Designing a minibinder against a P27-family phage terminase small subunit

How can a small helical protein cover a surface that mixes oily side chains with charged ones? The site on this P27-family phage terminase small subunit, from Hyphomicrobiales, offers phenylalanines and leucines alongside arginines and glutamates, so a binder must bury hydrocarbon without stranding charge. All structures and outcomes here are computed predictions, untested by experiment.

Target sequence: MRGRKSENENVVPLTGAEAHQNVQERGKQLAADLKPDWLTPAGSKVYDRIAPHVAAPTVARLAWHNLEAFVLMCEALARHEQLRKYINTPGVGETYVSETRNGEQIKNRPEVGQLNETFRQFLTLARDFGLTPAAERGLRSVAPQGDLPFDDGDFA

Starting binder, 70 residues: SNYDYEDDEDYEIVKEGAEKYEKYLEAVKNGDEEALAEFEEGDEAFYKEHPEENLAVLKNILKILEAARQ

The predicted pose of the binder on its target:
Amino acid sequence: MRGRKSENENVVPLTGAEAHQNVQERGKQLAADLKPDWLTPAGSKVYDRIAPHVAAPTVARLAWHNLEAFVLMCEALARHEQLRKYINTPGVGETYVSETRNGEQIKNRPEVGQLNETFRQFLTLARDFGLTPAAERGLRSVAPQGDLPFDDGDFA
Amino acid sequence: SNYDYEDDEDYEIVKEGAEKYEKYLEAVKNGDEEALAEFEEGDEAFYKEHPEENLAVLKNILKILEAARQ
């Protein structure tokens, strides 16, 4: 018996493949129900890839209380991807020639700094959302000893 | 843009980040001064911040993105 999911399962006599497919469809529906309409098109694509998994009943990590952090995480990754595509466009690169009072200088594009900043933001938000192995273990514990944590289940 | 499963840019970005953290941690473990120079200053110095935790986060996200590929 898998401890915490038994009351929320909507199907009883399914094959393993059908049960897995049903959980995925439930995750997609739950993610869609939570999805804000203000996501950028690029952020929406990231959301659609990750949210169904973390919203699915077997994971149950995504909810209204942590949705903002999750959406901002998706936007940070999406922005990083856009910056990467721009810098990798032929003719662009990480530097440009700038005209100054002293003549031409080679400068770093500001997008290079933004590239690293958006990746750092993504990681920070992923930790705030709780995508760490320890945070997942605390939220979706499958303890070998029973259905509930032995203690309060409150670990740091 | 290209959204077929073999060219998932989200996956590649996260994978490259994890590889960078692994490279940094291996360089620290081995005392590889040439490899560590990449992380000394500039845009890649942030890989020195919480490298083991960030690697674990990235690996977890890779599992999620792999599952999402269908």

Every substitution is in the binder. Each candidate is compared with the parent sequence, the best design so far.

1. Q: Is it worth changing glutamate 16 to tryptophan and valine 57 to tryptophan? A: Probably not; predicted binding falls sharply, and no reliable complex emerges. In the parent, Glu16 in helix 1 forms a salt bridge with target Arg84, and Val57 in helix 4 rests against target Ala126. Lost charge pairing, crowding by the large rings, or both may be responsible.

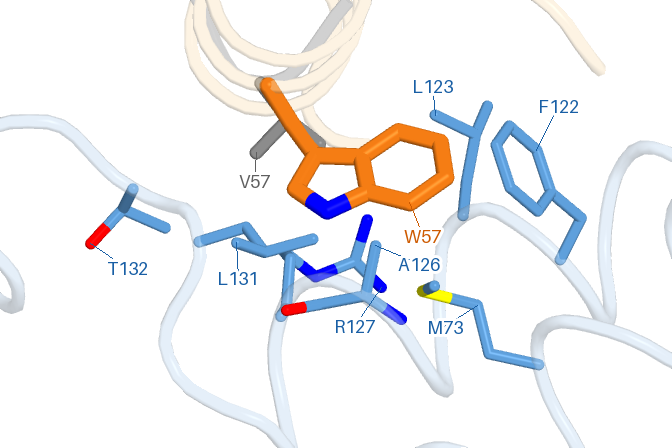
Valine 57 to tryptophan, overlaid on the parent pose near target Ala126 and Leu131, with the old side chain gray, the new one orange and target residues blue. Throughout, dashed lines are the polar contacts of just the one model drawn; the text counts only contacts that most of the models share.

2. Q: What follows for binding from aspartate 43 to glutamate with isoleucine 64 to phenylalanine? A: Decline, predicted to be steep. Asp43 in helix 3 touches target Asn116, while Ile64 in helix 4 fits against target Ile50 and His53. The candidate's placement is uncertain, but an aromatic ring may not fit where isoleucine does.

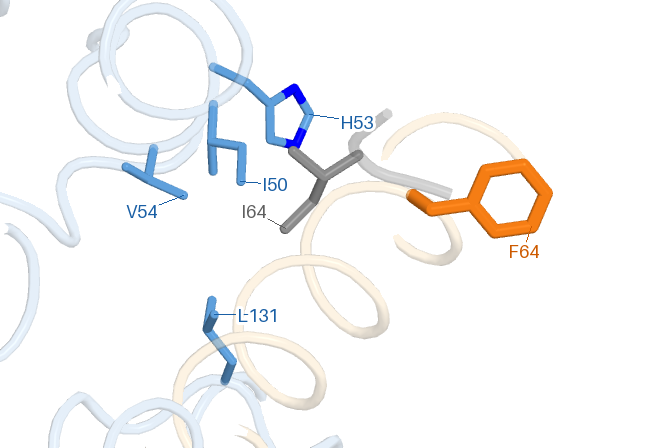
Isoleucine 64 to phenylalanine, overlaid on the parent pose beside target Ile50 and His53.

3. Q: Is asparagine 60 to threonine with alanine 68 to aspartate worth pursuing? A: Yes, it is predicted to bind better. Both lie in helix 4. Asn60 hydrogen-bonds to target Glu136 and the Leu131 backbone; Thr60 touches both residues without those bonds. Ala68 only grazes target Arg49, whereas Asp68 hydrogen-bonds to target His53. Binder Lys63 also reaches target Glu136. The new polar anchor may help, though neither substitution is tested alone. This becomes the parent sequence.

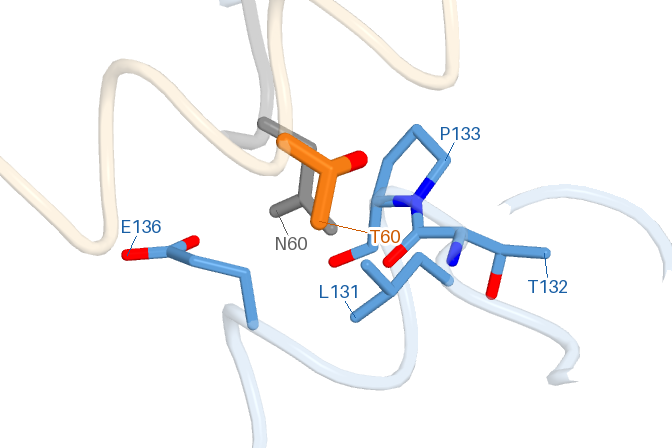
Asparagine 60 to threonine, with target Leu131 and Glu136.

4. Q: How would binding shift with isoleucine 13 to leucine and alanine 56 to leucine? A: It would likely weaken greatly, with no dependable binding mode. Ile13 in helix 1 nestles among target Leu77, His80, Glu81, Arg84 and Phe119; Ala56 in helix 4 has no lasting contact. Such an enclosed position may be sensitive to where a side chain branches, though added bulk at 56 could also matter.

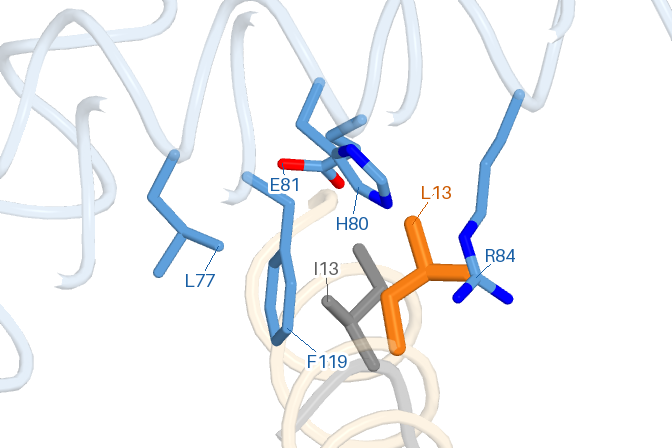
Isoleucine 13 to leucine, overlaid on the parent pose among target Leu77, His80 and Phe119.

5. Q: Which way does affinity move with phenylalanine 46 to leucine and asparagine 54 to serine? A: Far downward, by prediction, and the docking becomes unreliable. Phe46 in helix 3 covers target Asn116, Phe119 and Arg120. Asn54 in helix 4 touches target Leu123 and hydrogen-bonds to Arg127. Both replacements are shorter and may fail to reach these partners.

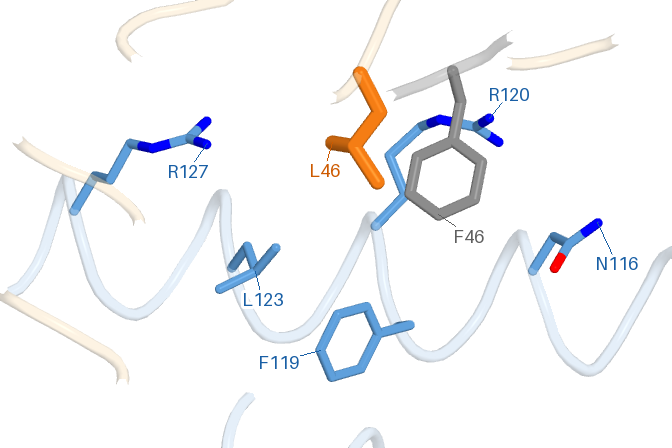
Phenylalanine 46 to leucine, with target Asn116, Phe119 and Arg120.

6. Q: Are aspartate 10 to proline and phenylalanine 46 to methionine worth making? A: Probably, yes; a gain in binding is predicted. Asp10 pairs with target Arg49 but sits near the like-charged Glu81. Pro10 simply leans on Glu81, plausibly easing repulsion at the start of helix 1, where proline fits well. Flexible Met46 retains target Phe119 and Arg120, though not Asn116. Elsewhere, binder Val57 gains contact with target Ala126 and Glu9 no longer sits charge-to-charge with target Glu81, while Glu6 and Asp7 lose target Lys85 and Arg49, respectively. Both substitutions enter the parent sequence, their separate contributions unknown.

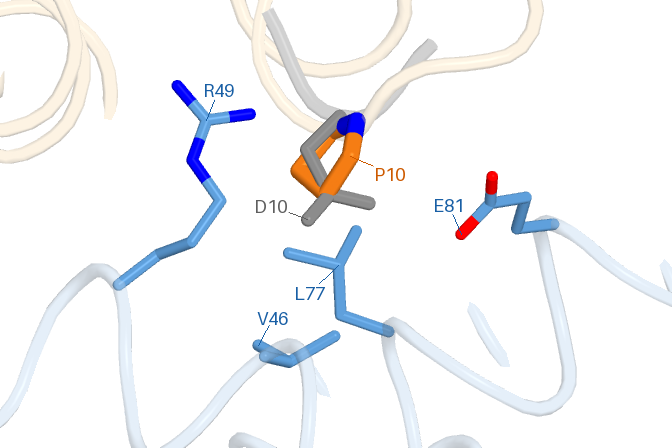
Aspartate 10 to proline, with target Arg49, Leu77 and Glu81.

7. Q: What effect do glutamate 9 to glycine and valine 57 to isoleucine have on binding? A: None is predicted. Loop position 9 only brushes target Glu81 either way. Ile57 keeps target Ala126 and Arg127 and adds Leu131, so one extra carbon seems to fit without evident benefit. The parent stays.

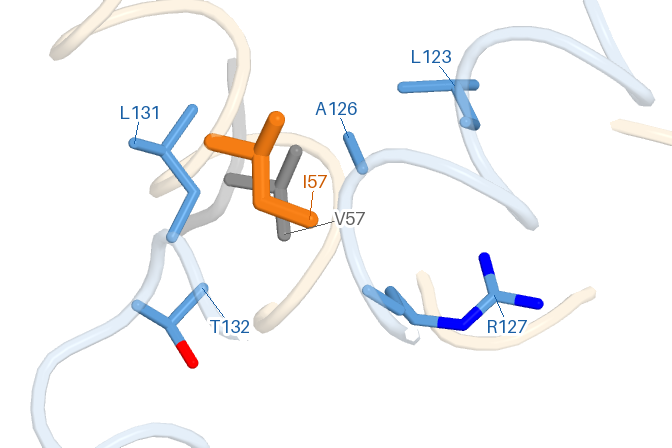
Valine 57 to isoleucine, with target Ala126, Arg127 and Leu131.

8. Q: Is tyrosine 5 to glutamine with leucine 65 to glycine worth pursuing? A: No, it is predicted to bind far worse. Loop residue 5 leaves target Lys85, and residue 65 in helix 4 leaves target Arg49. Binder Ile13, Val14 and Ile64 lose target Leu77, Phe122 and Ile50, respectively, although the Asp7 backbone gains a hydrogen bond to Arg49. Glycine may loosen the helix and the hydrophobic contacts around it.

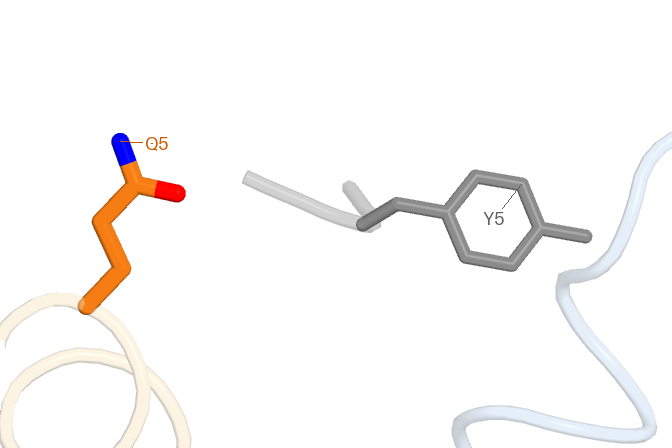
Tyrosine 5 to glutamine, with the old binder overlaid on the new pose and no target residue close enough to draw.

9. Q: How would binding respond to tyrosine 5 to histidine and glutamine 70 to leucine? A: It would probably not shift. His5 gives up the contact with target Lys85, and terminal residue 70 has no stable partner before or after. That contact appears dispensable, which casts suspicion on Gly65 in candidate 8. The parent stays.

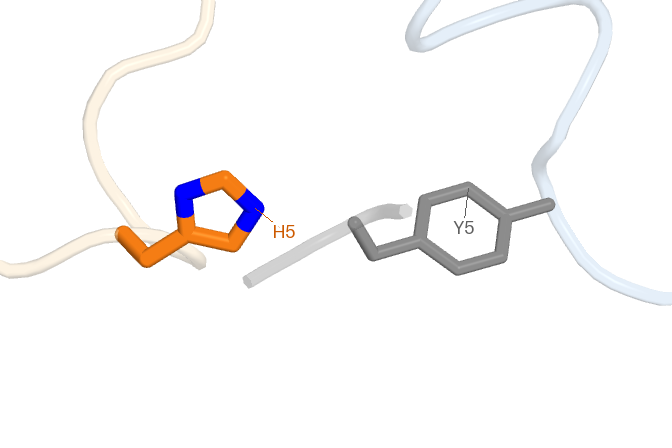
Tyrosine 5 to histidine, with the old binder overlaid on the new pose and no target residue near enough to show.

10. Q: Which way do tyrosine 5 to phenylalanine and glutamate 53 to glutamine move affinity? A: Neither way, as modelled. Phe5 also loses target Lys85, while binder Val57 picks up target Thr132. Gln53 in helix 4 lies against target Arg127 as Glu53 does, suggesting that this contact needs no charge. The parent stays.

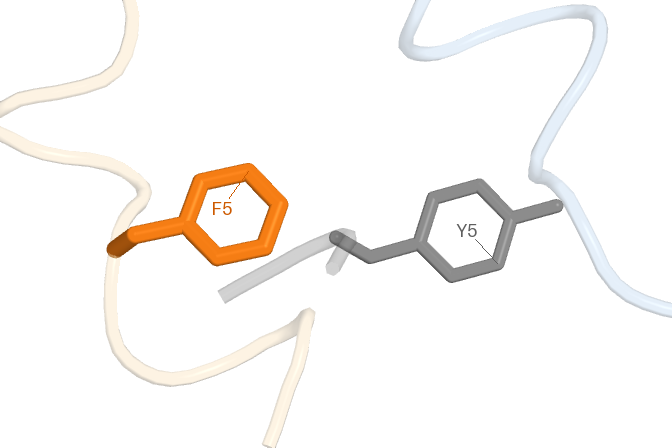
Tyrosine 5 to phenylalanine, with the old binder overlaid on the new pose and no target residue in drawing range.

11. Q: Is it worth changing glutamate 9 to arginine and tyrosine 47 to methionine? A: Not for binding; no change is expected. Arg9 makes fuller contact with target Glu81, but no salt bridge. Met47 in helix 3 loses tyrosine's faint touch on target Phe119, and binder Asp43 and Leu58 lose target Asn116 and Phe119, respectively. The contacts do not explain why these losses cost so little. The parent stays.

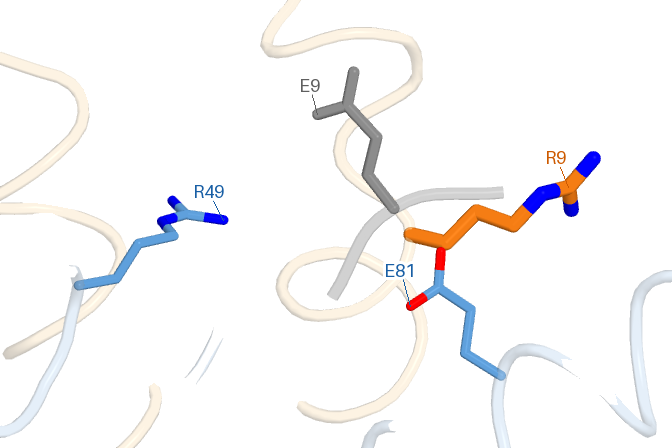
Glutamate 9 to arginine, with target Arg49 and Glu81.

12. Q: What comes of alanine 56 to valine with leucine 58 to proline? A: Decline; the predicted loss is large and leaves no trustworthy complex. In the current parent, Ala56 touches target Pro133, and Leu58 lies across target Phe119 and Leu123. Proline lacks a backbone amide hydrogen and probably disrupts helix 4, though both candidates that enlarge residue 56 fare badly.

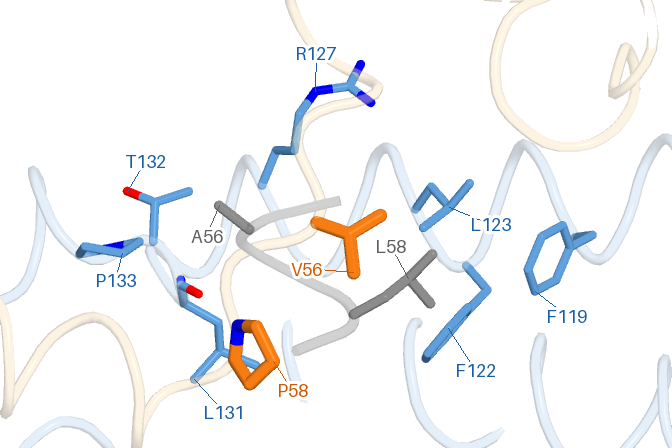
Alanine 56 to valine and leucine 58 to proline, overlaid on the parent pose near target Phe119, Leu123 and Pro133.

13. Q: Is aspartate 43 to glutamate with aspartate 68 to serine worth pursuing? A: Not for binding, which is predicted to stay level. Glu43 preserves the parent's hydrogen bond to target Asn116, pointing to Phe64 as the likelier trouble in candidate 2. Asp68, by now salt-bridged to target Arg49, gives way to a serine that hydrogen-bonds to it, as does the backbone of binder Leu65. Neutral bonds may suffice here. The parent stays.

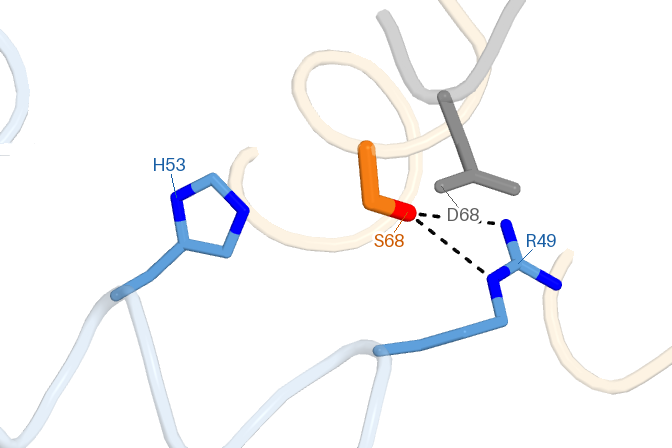
Aspartate 68 to serine, with target Arg49 and His53.

14. Q: How would binding shift with aspartate 8 to glutamate and glutamate 49 to phenylalanine? A: It would likely weaken severely, leaving the binder's position uncertain. Both are loop residues. Asp8 has no persistent target contact, whereas Glu49 forms a salt bridge with target Arg120. Removing that charge is the more plausible cause.

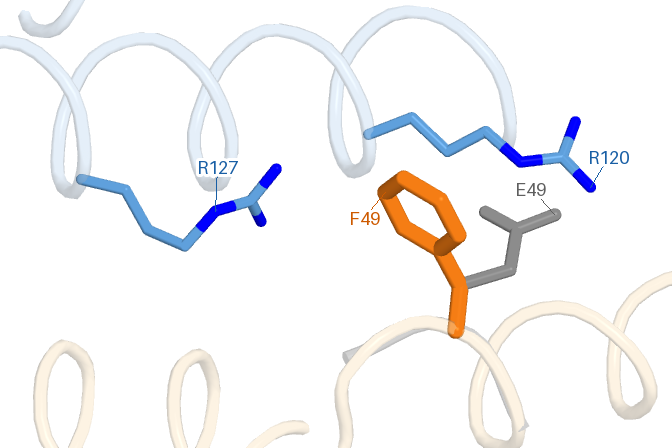
Glutamate 49 to phenylalanine, overlaid on the parent pose beside target Arg120 and Arg127.

15. Q: Which way does affinity move with tyrosine 21 to valine and leucine 65 to methionine? A: In neither direction, by prediction. Val21 in helix 1 loses target Leu123, while Met65 keeps leucine's contact with target Arg49. Binder Val14 gains target Leu77, Leu58 loses target Phe119, and Arg69 approaches the like-charged target Arg49. Gains and losses may balance, with methionine supplying the bulk that glycine lacks. The parent stays.

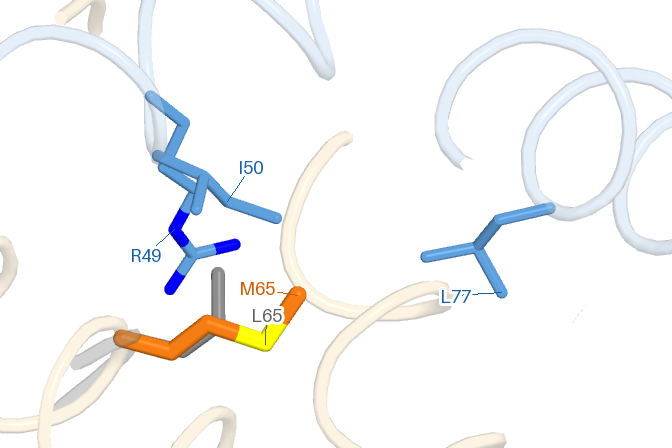
Leucine 65 to methionine, with target Arg49, Ile50 and Leu77.

16. Q: Are tyrosine 5 to histidine and glutamate 49 to tryptophan worth making? A: Probably not; predicted binding drops steeply, with no credible docking. In the parent, Tyr5 touches target Lys85 and Glu49 pairs with target Arg120. Since His5 is tolerated in candidate 9, an aromatic ring replacing that salt bridge is again the likely cause.

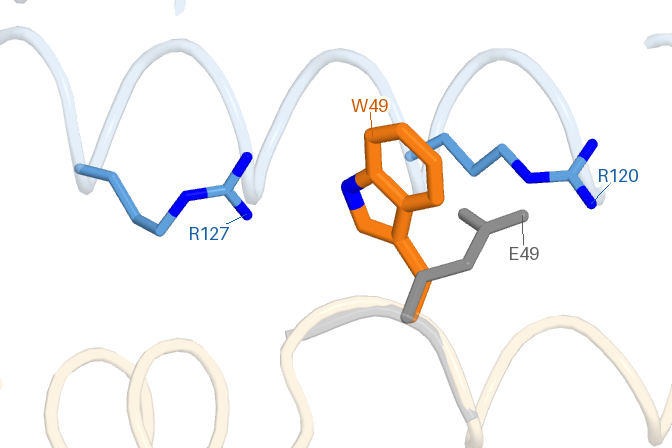
Glutamate 49 to tryptophan, overlaid on the parent pose beside target Arg120 and Arg127.

The best design is candidate 6, carrying Pro10, Met46, Thr60 and Asp68. It is predicted to bind better than the starting binder, through a confidently modelled interface.

Final sequence: SNYDYEDDEPYEIVKEGAEKYEKYLEAVKNGDEEALAEFEEGDEAMYKEHPEENLAVLKTILKILEADRQ

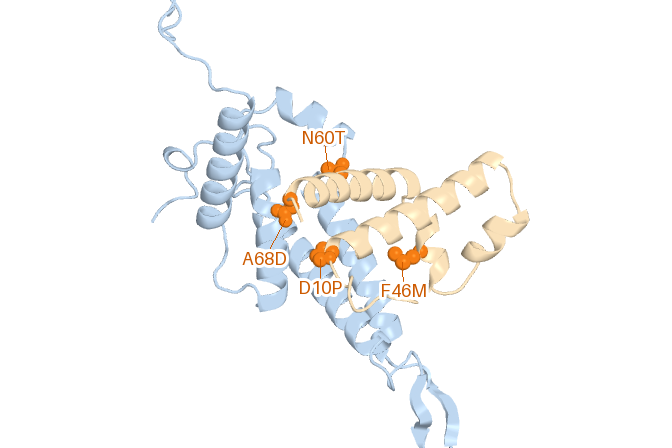
The final complex, with the target pale blue, the binder pale orange and side chains that differ from the start as orange spheres.

What does this target want? The predictions favor a largely aliphatic centre: binder Ile13 by target Leu77 and Phe119, Val14 and Ile61 by Phe122, Met46 by Phe119, Leu58 by Leu123, and Ile64 by Ile50. Binder position 57 accepts valine or isoleucine, and 65 leucine or methionine. Around this centre they favor partners for the target's arginines: Glu16 for Arg84, Glu49 for Arg120, Asn54 for Arg127, and aspartate or serine at 68 for Arg49. Pro10 near target Glu81 and Thr60 by target Leu131 belong to the improved designs, while binder positions 5 and 9 seem permissive.

Because substitutions come in pairs, the cautions are inferences. The predictions disfavor aromatic rings at binder positions 16, 49, 57 and 64, proline or glycine within helix 4, and possibly reshaping Ile13, shortening Asn54 or enlarging Ala56.